Student: Which surface of the target does this minibinder cover? The target is a PIN domain-containing protein from the FCB group: MKVLFDTNLWISFMIGKRLASLADVLCRNDVQVYMSELLLDEIQTVIARPKFNVIISQESRQAFVDMVDNVCHWTPITIQAESPIRDIKDLFILSMAESVPVDFIISGDKDLTELESHAGIPILSYSEFLNKLGL

The starting binder is: SELKEIRKELVVLQLRFALFRSAFEKSGLKEKTKELNDFKAELDKKMKEAKEKGEKSELEILQEKLKILGSFIAENGPENDKIYEEVEKKAQ

The two are predicted to dock like this:
């Protein structure tokens, strides 16, 4: 199955939340996690903020890039999503989801989860996604 | 391929280990920080020596690294996760 994690889910992993479960997900052969240059750039911009320097070392940032390069599948953004959501950062997530296309969008963002789906693609919380994997 | 799957597992464990080291260093837990640093130095030395000997394939070297790192994280993961949560609380 092809999945997309939003920016905040990636940040939660980098600050130590859900490390064991997310590591299990990333190593599954039946799950393909997608990334884009825009999403990676946003994640790296967020973790460069001073408040994250307490938790995230330069070594950890390099290890993240190495993991993305070896684990994630890359997609260009070839479709511009149309949605009533107001946050432009969420709109590029929906655009990525259509461009693959992915089977699921994984997000804890209320603006996304309240849509329930986008372009026929279900939007799940991380807990709902783990339940679907039997974790 | 088998080599690709091992690299995938290895980079995930390496990220998890790096996050553990960062949390312990930031928390000031000197005994645990030294333990993690000593483990990393010994693992790096063992992998370098195995590569220089040329007696093992890349696959065999990465399989050995995965076993050693995986065992360490399995034995120490729960305690490390607790410390990571405490560092996160202080950062909020």
């Amino acid at each position: 199955m092809k999945v997309l994690f939003d920016t905040n889910l990636w940040i939660s992993f980098m600050i130590g939340k859900r490390l064991a479960s997310l590591a299990d997900v990333l190593c599954r052969n039946d799950v393909q996690v997608y990334m884009s240059e825009l999403l990676l750039d946003e994640i790296q911009t967020v973790i460069a903020r001073p408040k994250f320097n307490v938790i995230i070392s330069q070594e950890s940032r390099q290890a993240f890039v190495d993991m993305v390069d070896n684990v994630c599948h890359w997609t260009p953004i070839t479709i511009q999503a149309e949605s009533p959501i107001r946050d432009i950062k969420d709109l590029f997530i929906l655009s990525m989801a259509e461009s693959v296309p992915v089977d699921f969008i994984i997000s804890g963002d209320k603006d996304l989860t309240e849509l329930e789906s986008h372009a026929g693609i279900p939007i799940l919380s991380y807990s709902e996604f783990l339940n679907k994997l039997g974790l | 391929s088998e080599l690709k799957e091992i690299r995938k597992e290895l980079v995930v464990l390496q990220l998890r280990f790096a996050l553990f080291r960062s949390a312990f260093e930031k928390s000031g837990l000197k005994e645990k920080t030294k333990e993690l640093n000593d483990f990393k130095a010994e693992l790096d030395k063992k992998m370098k020596e195995a590569k220089e000997k040329g007696e093992k394939s890349e696959l065999e070297i990465l399989q050995e690294k995965l076993k050693i790192l995986g065992s360490f994280i399995a034995e120490n993961g729960p305690e490390n996760d607790k410390i990571y949560e405490e560092v996160e609380k202080k950062a909020q």

Tutor: A largely helical, hydrophobic patch with polar edges, met by the binder's first and third helices. All structures and binding outcomes here are computed predictions, not measurements. Residues belong to the binder unless labelled as the target's.

Student: What happens with Lys8 to Leu, Gln14 to Phe and Ala18 to Val?

Tutor: Lys8 rests on target Cys27 and Val71, Gln14 grazes target Ala63, and Ala18 touches target Glu59 while its backbone hydrogen-bonds to target Ser60. Predicted affinity is much lower. No reliable complex emerges, so the cause is unclear.

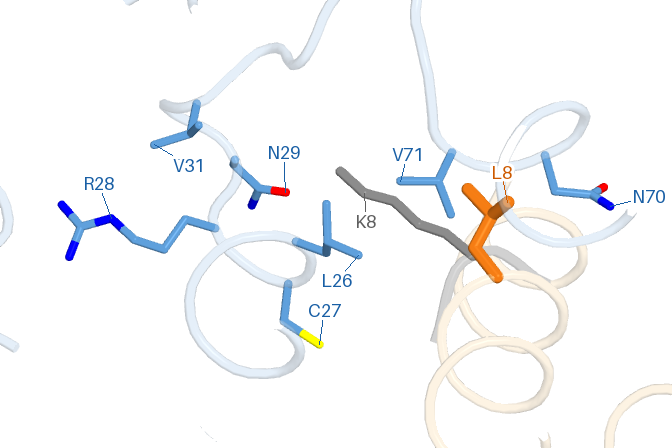
Lys8 to Leu near target Cys27 and Val71, with the old side chain gray, the new orange and the target blue. These views use one predicted model apiece and draw its polar contacts as dashes; the text counts only contacts that most of the models share.

Student: And Leu15 to Tyr with Arg16 to His?

Tutor: Leu15 lies against target Ala63, Phe64 and Met67, and Arg16 against target Ala20. The pair is predicted to be damaging. Tyr15 hydrogen-bonds to target Phe13's backbone and His16 meets target Leu19, but binder Leu19 leaves target Met14, perhaps displaced by the ring.

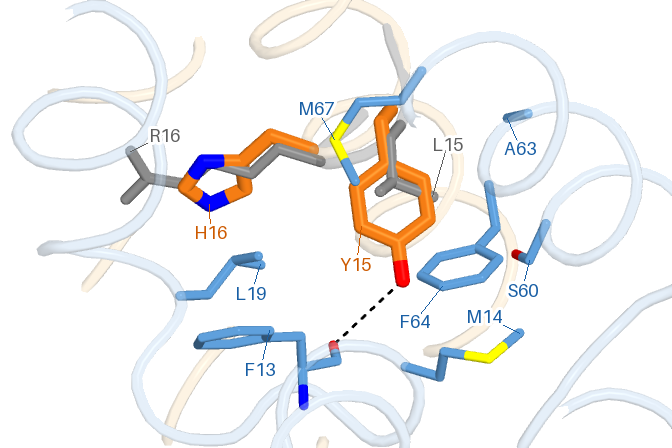
Leu15 to Tyr and Arg16 to His near target Phe13 and Leu19.

Student: What about Glu5 to Thr, Lys8 to Gly and Ala18 to Arg?

Tutor: Glu5 brushes target Asn29, while Lys8 and Ala18 contact target Cys27 and Ser60, respectively. Predicted affinity falls steeply, leaving no dependable pose. Glycine may sacrifice packing, or arginine may not fit.

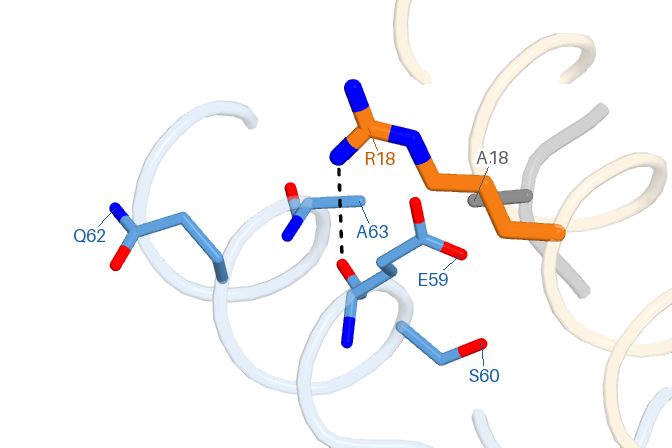
Ala18 to Arg near target Glu59 and Ser60.

Student: Lys8 to Trp with Tyr84 to Leu?

Tutor: Lys8 meets target Cys27 and Val71; Tyr84, on the third helix, covers target Ile15 and Gly16. This is predicted to be severely damaging. The binder's placement becomes uncertain, so crowding by tryptophan is only a guess.

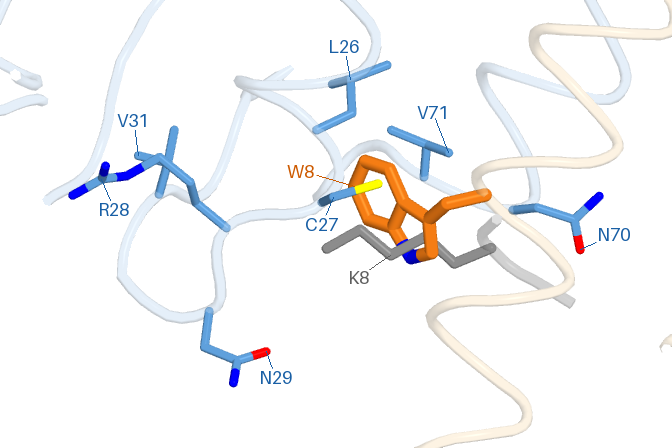
Lys8 to Trp near target Cys27 and Val71.

Student: How do Glu9 to Lys, Ala18 to Ile and Ala91 to Ser fare?

Tutor: Glu9 skims target Cys27, Ala18 adjoins target Ser60, and Ala91 touches target Ile55. Predicted affinity is lower. Ser91 loses its contact, and Ile18 touches target Ser60 without the backbone hydrogen bond, suggesting that bulk hinders close approach.

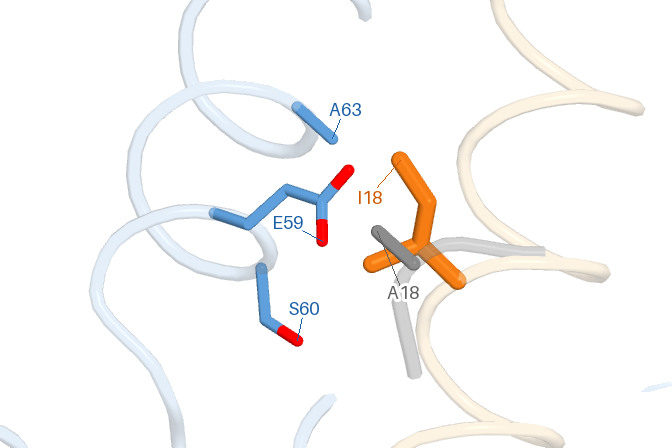
Ala18 to Ile beside target Glu59 and Ser60.

Student: And Leu19 to Tyr with Arg21 to Lys?

Tutor: Binder Leu19 sits against target Met14 and Leu19; Arg21 forms a salt bridge with target Glu59. Predicted affinity drops sharply. Tyr19 hydrogen-bonds to target Met14's backbone, but the bridge disappears, as do Ser22's bonds to the target backbone at Ile55 and Ser57. Those losses probably outweigh the gain.

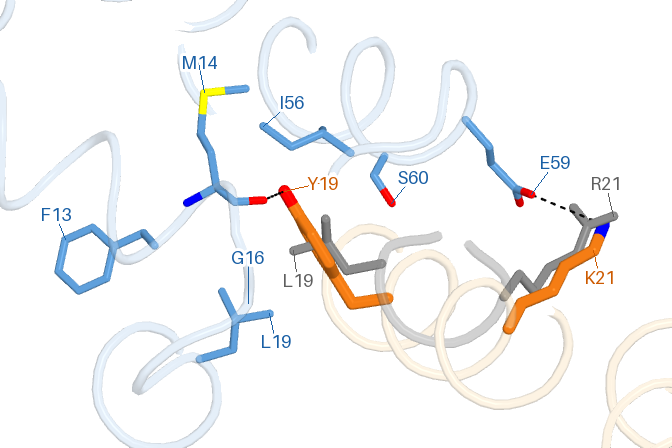
Leu19 to Tyr and Arg21 to Lys near target Met14 and Glu59.

Student: What of Glu9 to Arg, Val12 to Leu and Ser22 to Val?

Tutor: Glu9 borders target Cys27, Val12 nestles against target Ala23, Leu26 and Cys27, and Ser22 makes those backbone bonds. The variant has far lower predicted affinity and no trustworthy pose. Losing serine's hydroxyl or overfilling position 12 could be responsible.

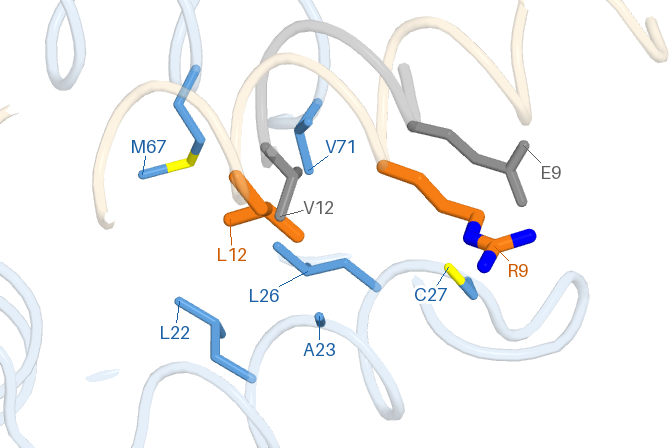
Val12 to Leu and Glu9 to Arg near target Ala23 and Cys27.

Student: Val11 to Glu with Ala18 to Asn?

Tutor: Val11 leans on target Met67 and Asn70, Ala18 on target Glu59. These mutations are predicted to be very damaging, and the pose is unresolved. Charge beside methionine may be costly, as may enlarging position 18.

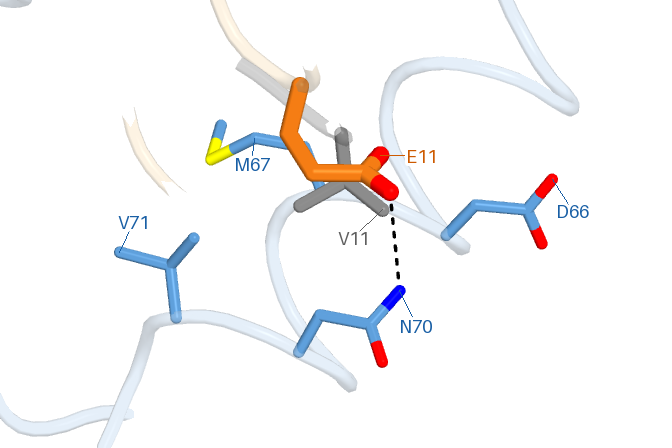
Val11 to Glu near target Asp66, Met67 and Asn70.

Student: How about Glu5 to Gln, Arg7 to Asn and Leu15 to Met?

Tutor: Glu5 and Arg7 scarcely reach target Asn29 and Asn70, while Leu15 occupies the patch around target Phe64. Predicted affinity declines. Gln5 and Asn7 hydrogen-bond to target Cys27 and Asn70, and Met15 adds target Met14, so the contacts do not explain the decline.

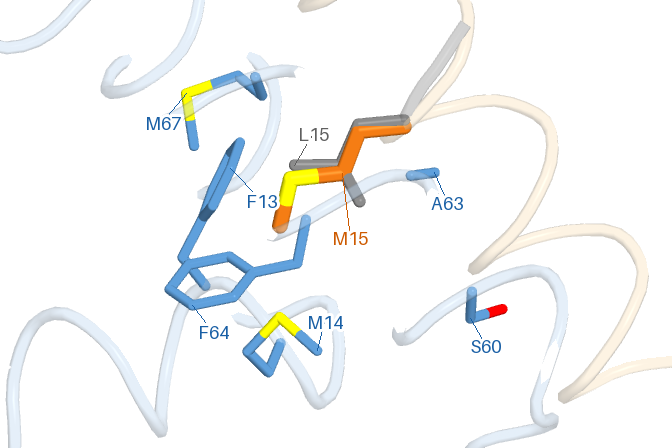
Leu15 to Met near target Met14 and Phe64.

Student: Ala18 to Leu with Lys40 to Val?

Tutor: Ala18 lies against target Glu59, which Lys40, on the second helix, only grazes. Predicted affinity is far lower, with no credible pose. Crowding at position 18 is again plausible.

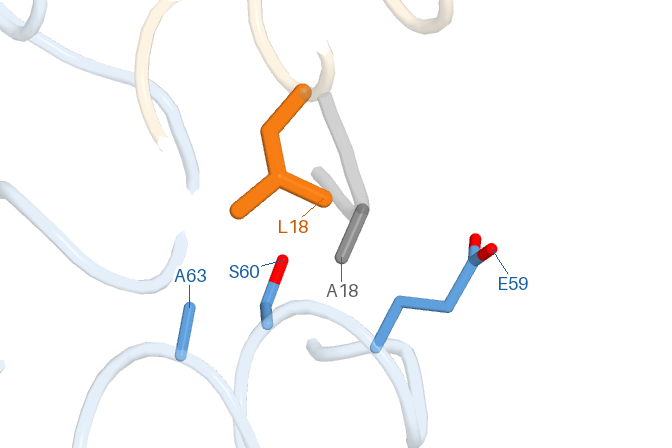
Ala18 to Leu beside target Glu59 and Ser60.

Student: And Val11 to Phe, Leu19 to Arg and Val87 to Glu?

Tutor: Val11 contacts target Met67, Leu19 contacts target Met14, and Val87 brushes target Ile55. The combination is predicted to be tolerated, and the starting design remains the current lead. The binder shifts: Phe11 reaches target Trp10, Ala63 and Phe64, and Arg19 hydrogen-bonds to target Gly16's backbone. Phe11 may replace packing that Leu15 gives up.

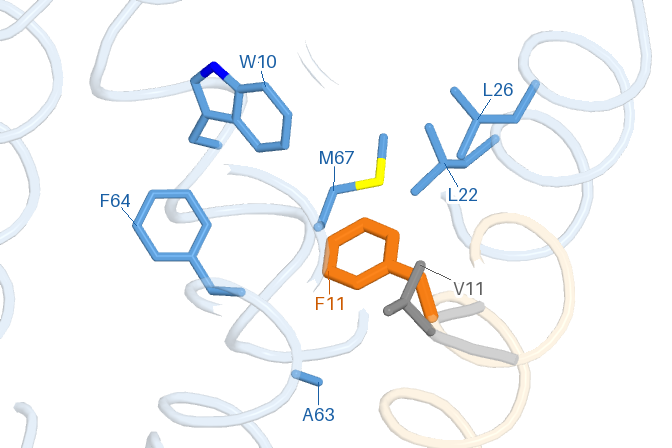
Val11 to Phe near target Trp10 and Phe64, with the old binder laid onto the new pose.

Student: What about Glu5 to Thr, Val12 to Met and Leu15 to Phe?

Tutor: Glu5 skims target Asn29, Val12 meets target Leu26 and Cys27, and Leu15 meets target Phe64. Predicted affinity goes down. Phe15 adds target Met14 and Leu19, but Met12 trades target Leu26 and Cys27 for Leu22, possibly a poorer fit.

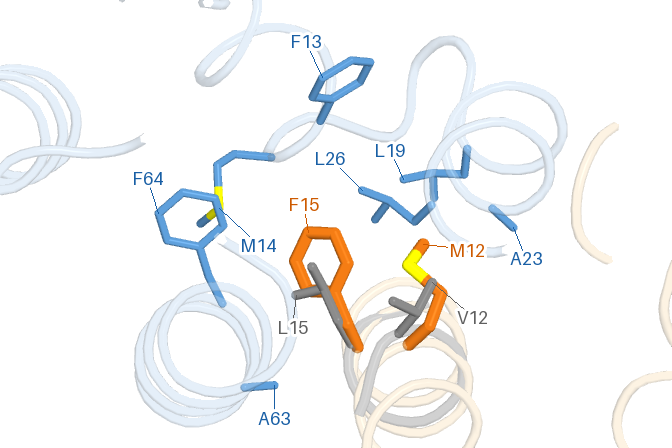
Leu15 to Phe and Val12 to Met near target Leu26 and Phe64.

Student: Glu5 to Leu with Phe20 to Trp?

Tutor: The old residues hardly touch target Asn29 and Leu19, respectively. Predicted affinity is higher, making this variant the current lead. Leu5 stays marginal and Trp20 has no lasting target contact, yet Arg16 gains target Leu19, and Ser22 and Lys26 add contacts with target Ser57. The effect may be indirect.

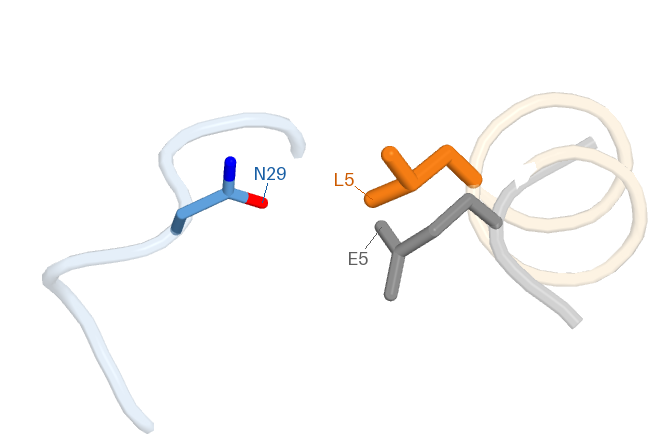
Glu5 to Leu beside target Asn29.

Student: From there, Glu9 to Trp with Leu19 to Tyr?

Tutor: Here Glu9 rests on target Cys27, and Leu19 on target Met14. The pair is predicted to be damaging. Trp9 keeps its contact and Tyr19 again bonds to target Met14's backbone, but Ala18 loses its bond to target Ser60, and Arg16 its packing. Both Tyr19 variants suggest that the ring disturbs its neighbours.

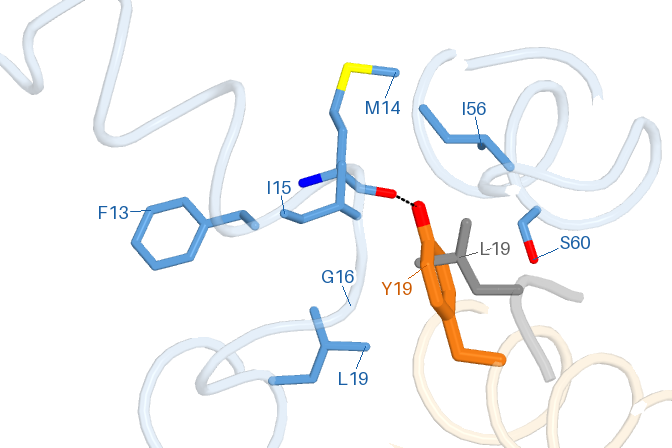
Leu19 to Tyr near target Met14 and Ser60.

Student: And Ala18 to Ser, Tyr84 to Met and Glu88 to Asp?

Tutor: Ala18 bonds to target Ser60, Tyr84 contacts target Met14, Ile15 and Gly16, and Glu88 lies on target Ile15 and Ile55. This set is predicted to be advantageous and joins the current lead. Ser18 adds hydrogen bonding to target Ser60, Met84 touches only lightly, and Asp88 forms a salt bridge with target Lys17. Serine probably fits where larger residues crowd, though its contribution is not isolated.

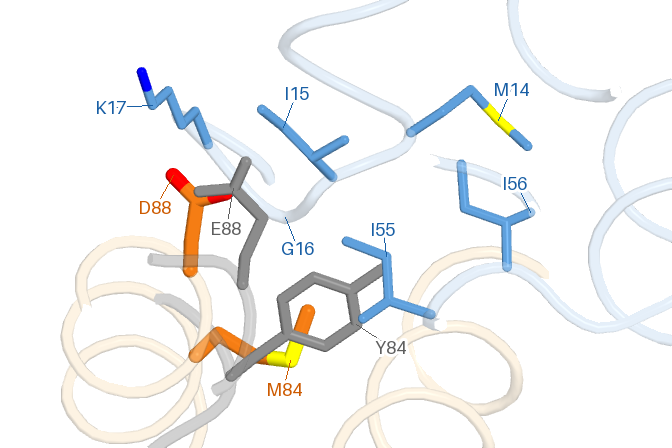
Tyr84 to Met and Glu88 to Asp near target Ile15 and Lys17.

Student: Val11 to Gly with Asp88 to Val?

Tutor: Val11 touches target Met67 and Asn70, and Asp88 holds that salt bridge. Predicted affinity rises, so the current lead takes both mutations. Gly11 makes little contact, Val88 settles against target Ile15 and Ile55, and Leu15 gains target Met14. A nonpolar side chain may suit those isoleucines better than a charge.

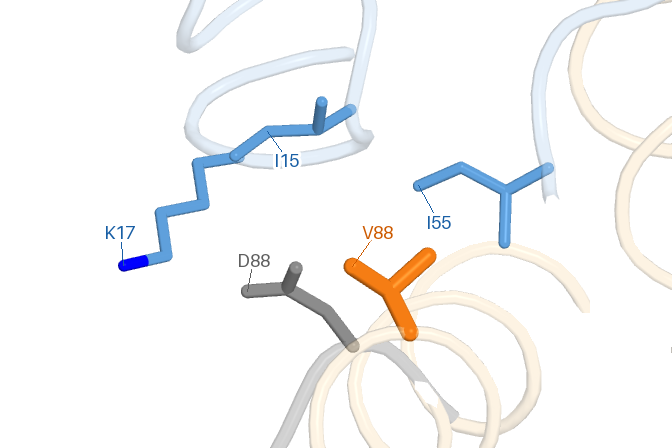
Asp88 to Val near target Ile15, Lys17 and Ile55.

Student: What about Glu9 to Arg, Leu15 to Phe and Ser18 to Ala?

Tutor: Glu9 contacts target Cys27, Leu15 fills the patch around target Phe64, and Ser18 bonds to target Ser60. Predicted affinity is essentially unchanged, and the current lead stands. Arg9 and Phe15 keep the same partners, while Ala18 loses the hydrogen bonds. New packing elsewhere, such as Val12 against target Met67, may compensate.

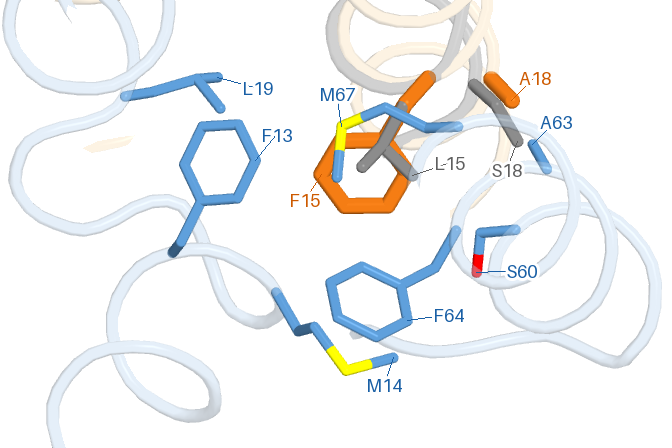
Leu15 to Phe and Ser18 to Ala near target Ser60 and Phe64.

Student: Which design ranks highest overall?

Tutor: The one carrying Leu5, Gly11, Ser18, Trp20, Met84 and Val88, whose predicted affinity is far higher than the starting design's: SELKLIRKELGVLQLRFSLWRSAFEKSGLKEKTKELNDFKAELDKKMKEAKEKGEKSELEILQEKLKILGSFIAENGPENDKIMEEVVKKAQ

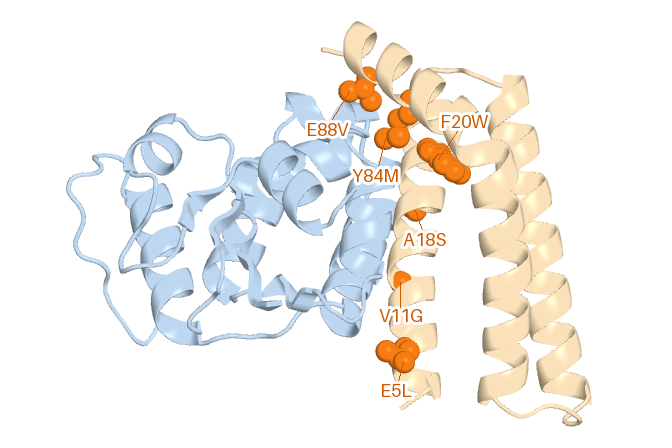
The final complex, with the target pale blue, the binder pale orange and side chains differing from the start as orange spheres.

Student: So what does this target want?

Tutor: The predictions favor moderately sized hydrophobic residues along the first helix: Val12 against target Leu26 and Cys27, Leu15 against target Phe64 and Met67, and Leu19 against target Met14. Around them, they favor Lys8 along target Cys27, a small serine or alanine at 18 beside target Ser60, Arg21 paired with target Glu59, and Ser22 bonding to the target backbone. On the third helix, nonpolar Met84 and Val88 cover target Ile15.

They disfavor variants that enlarge position 12, put anything bigger than serine at 18, place tyrosine at 15 or 19, or replace Lys8. Because the mutations come in groups, each single-position preference remains an inference.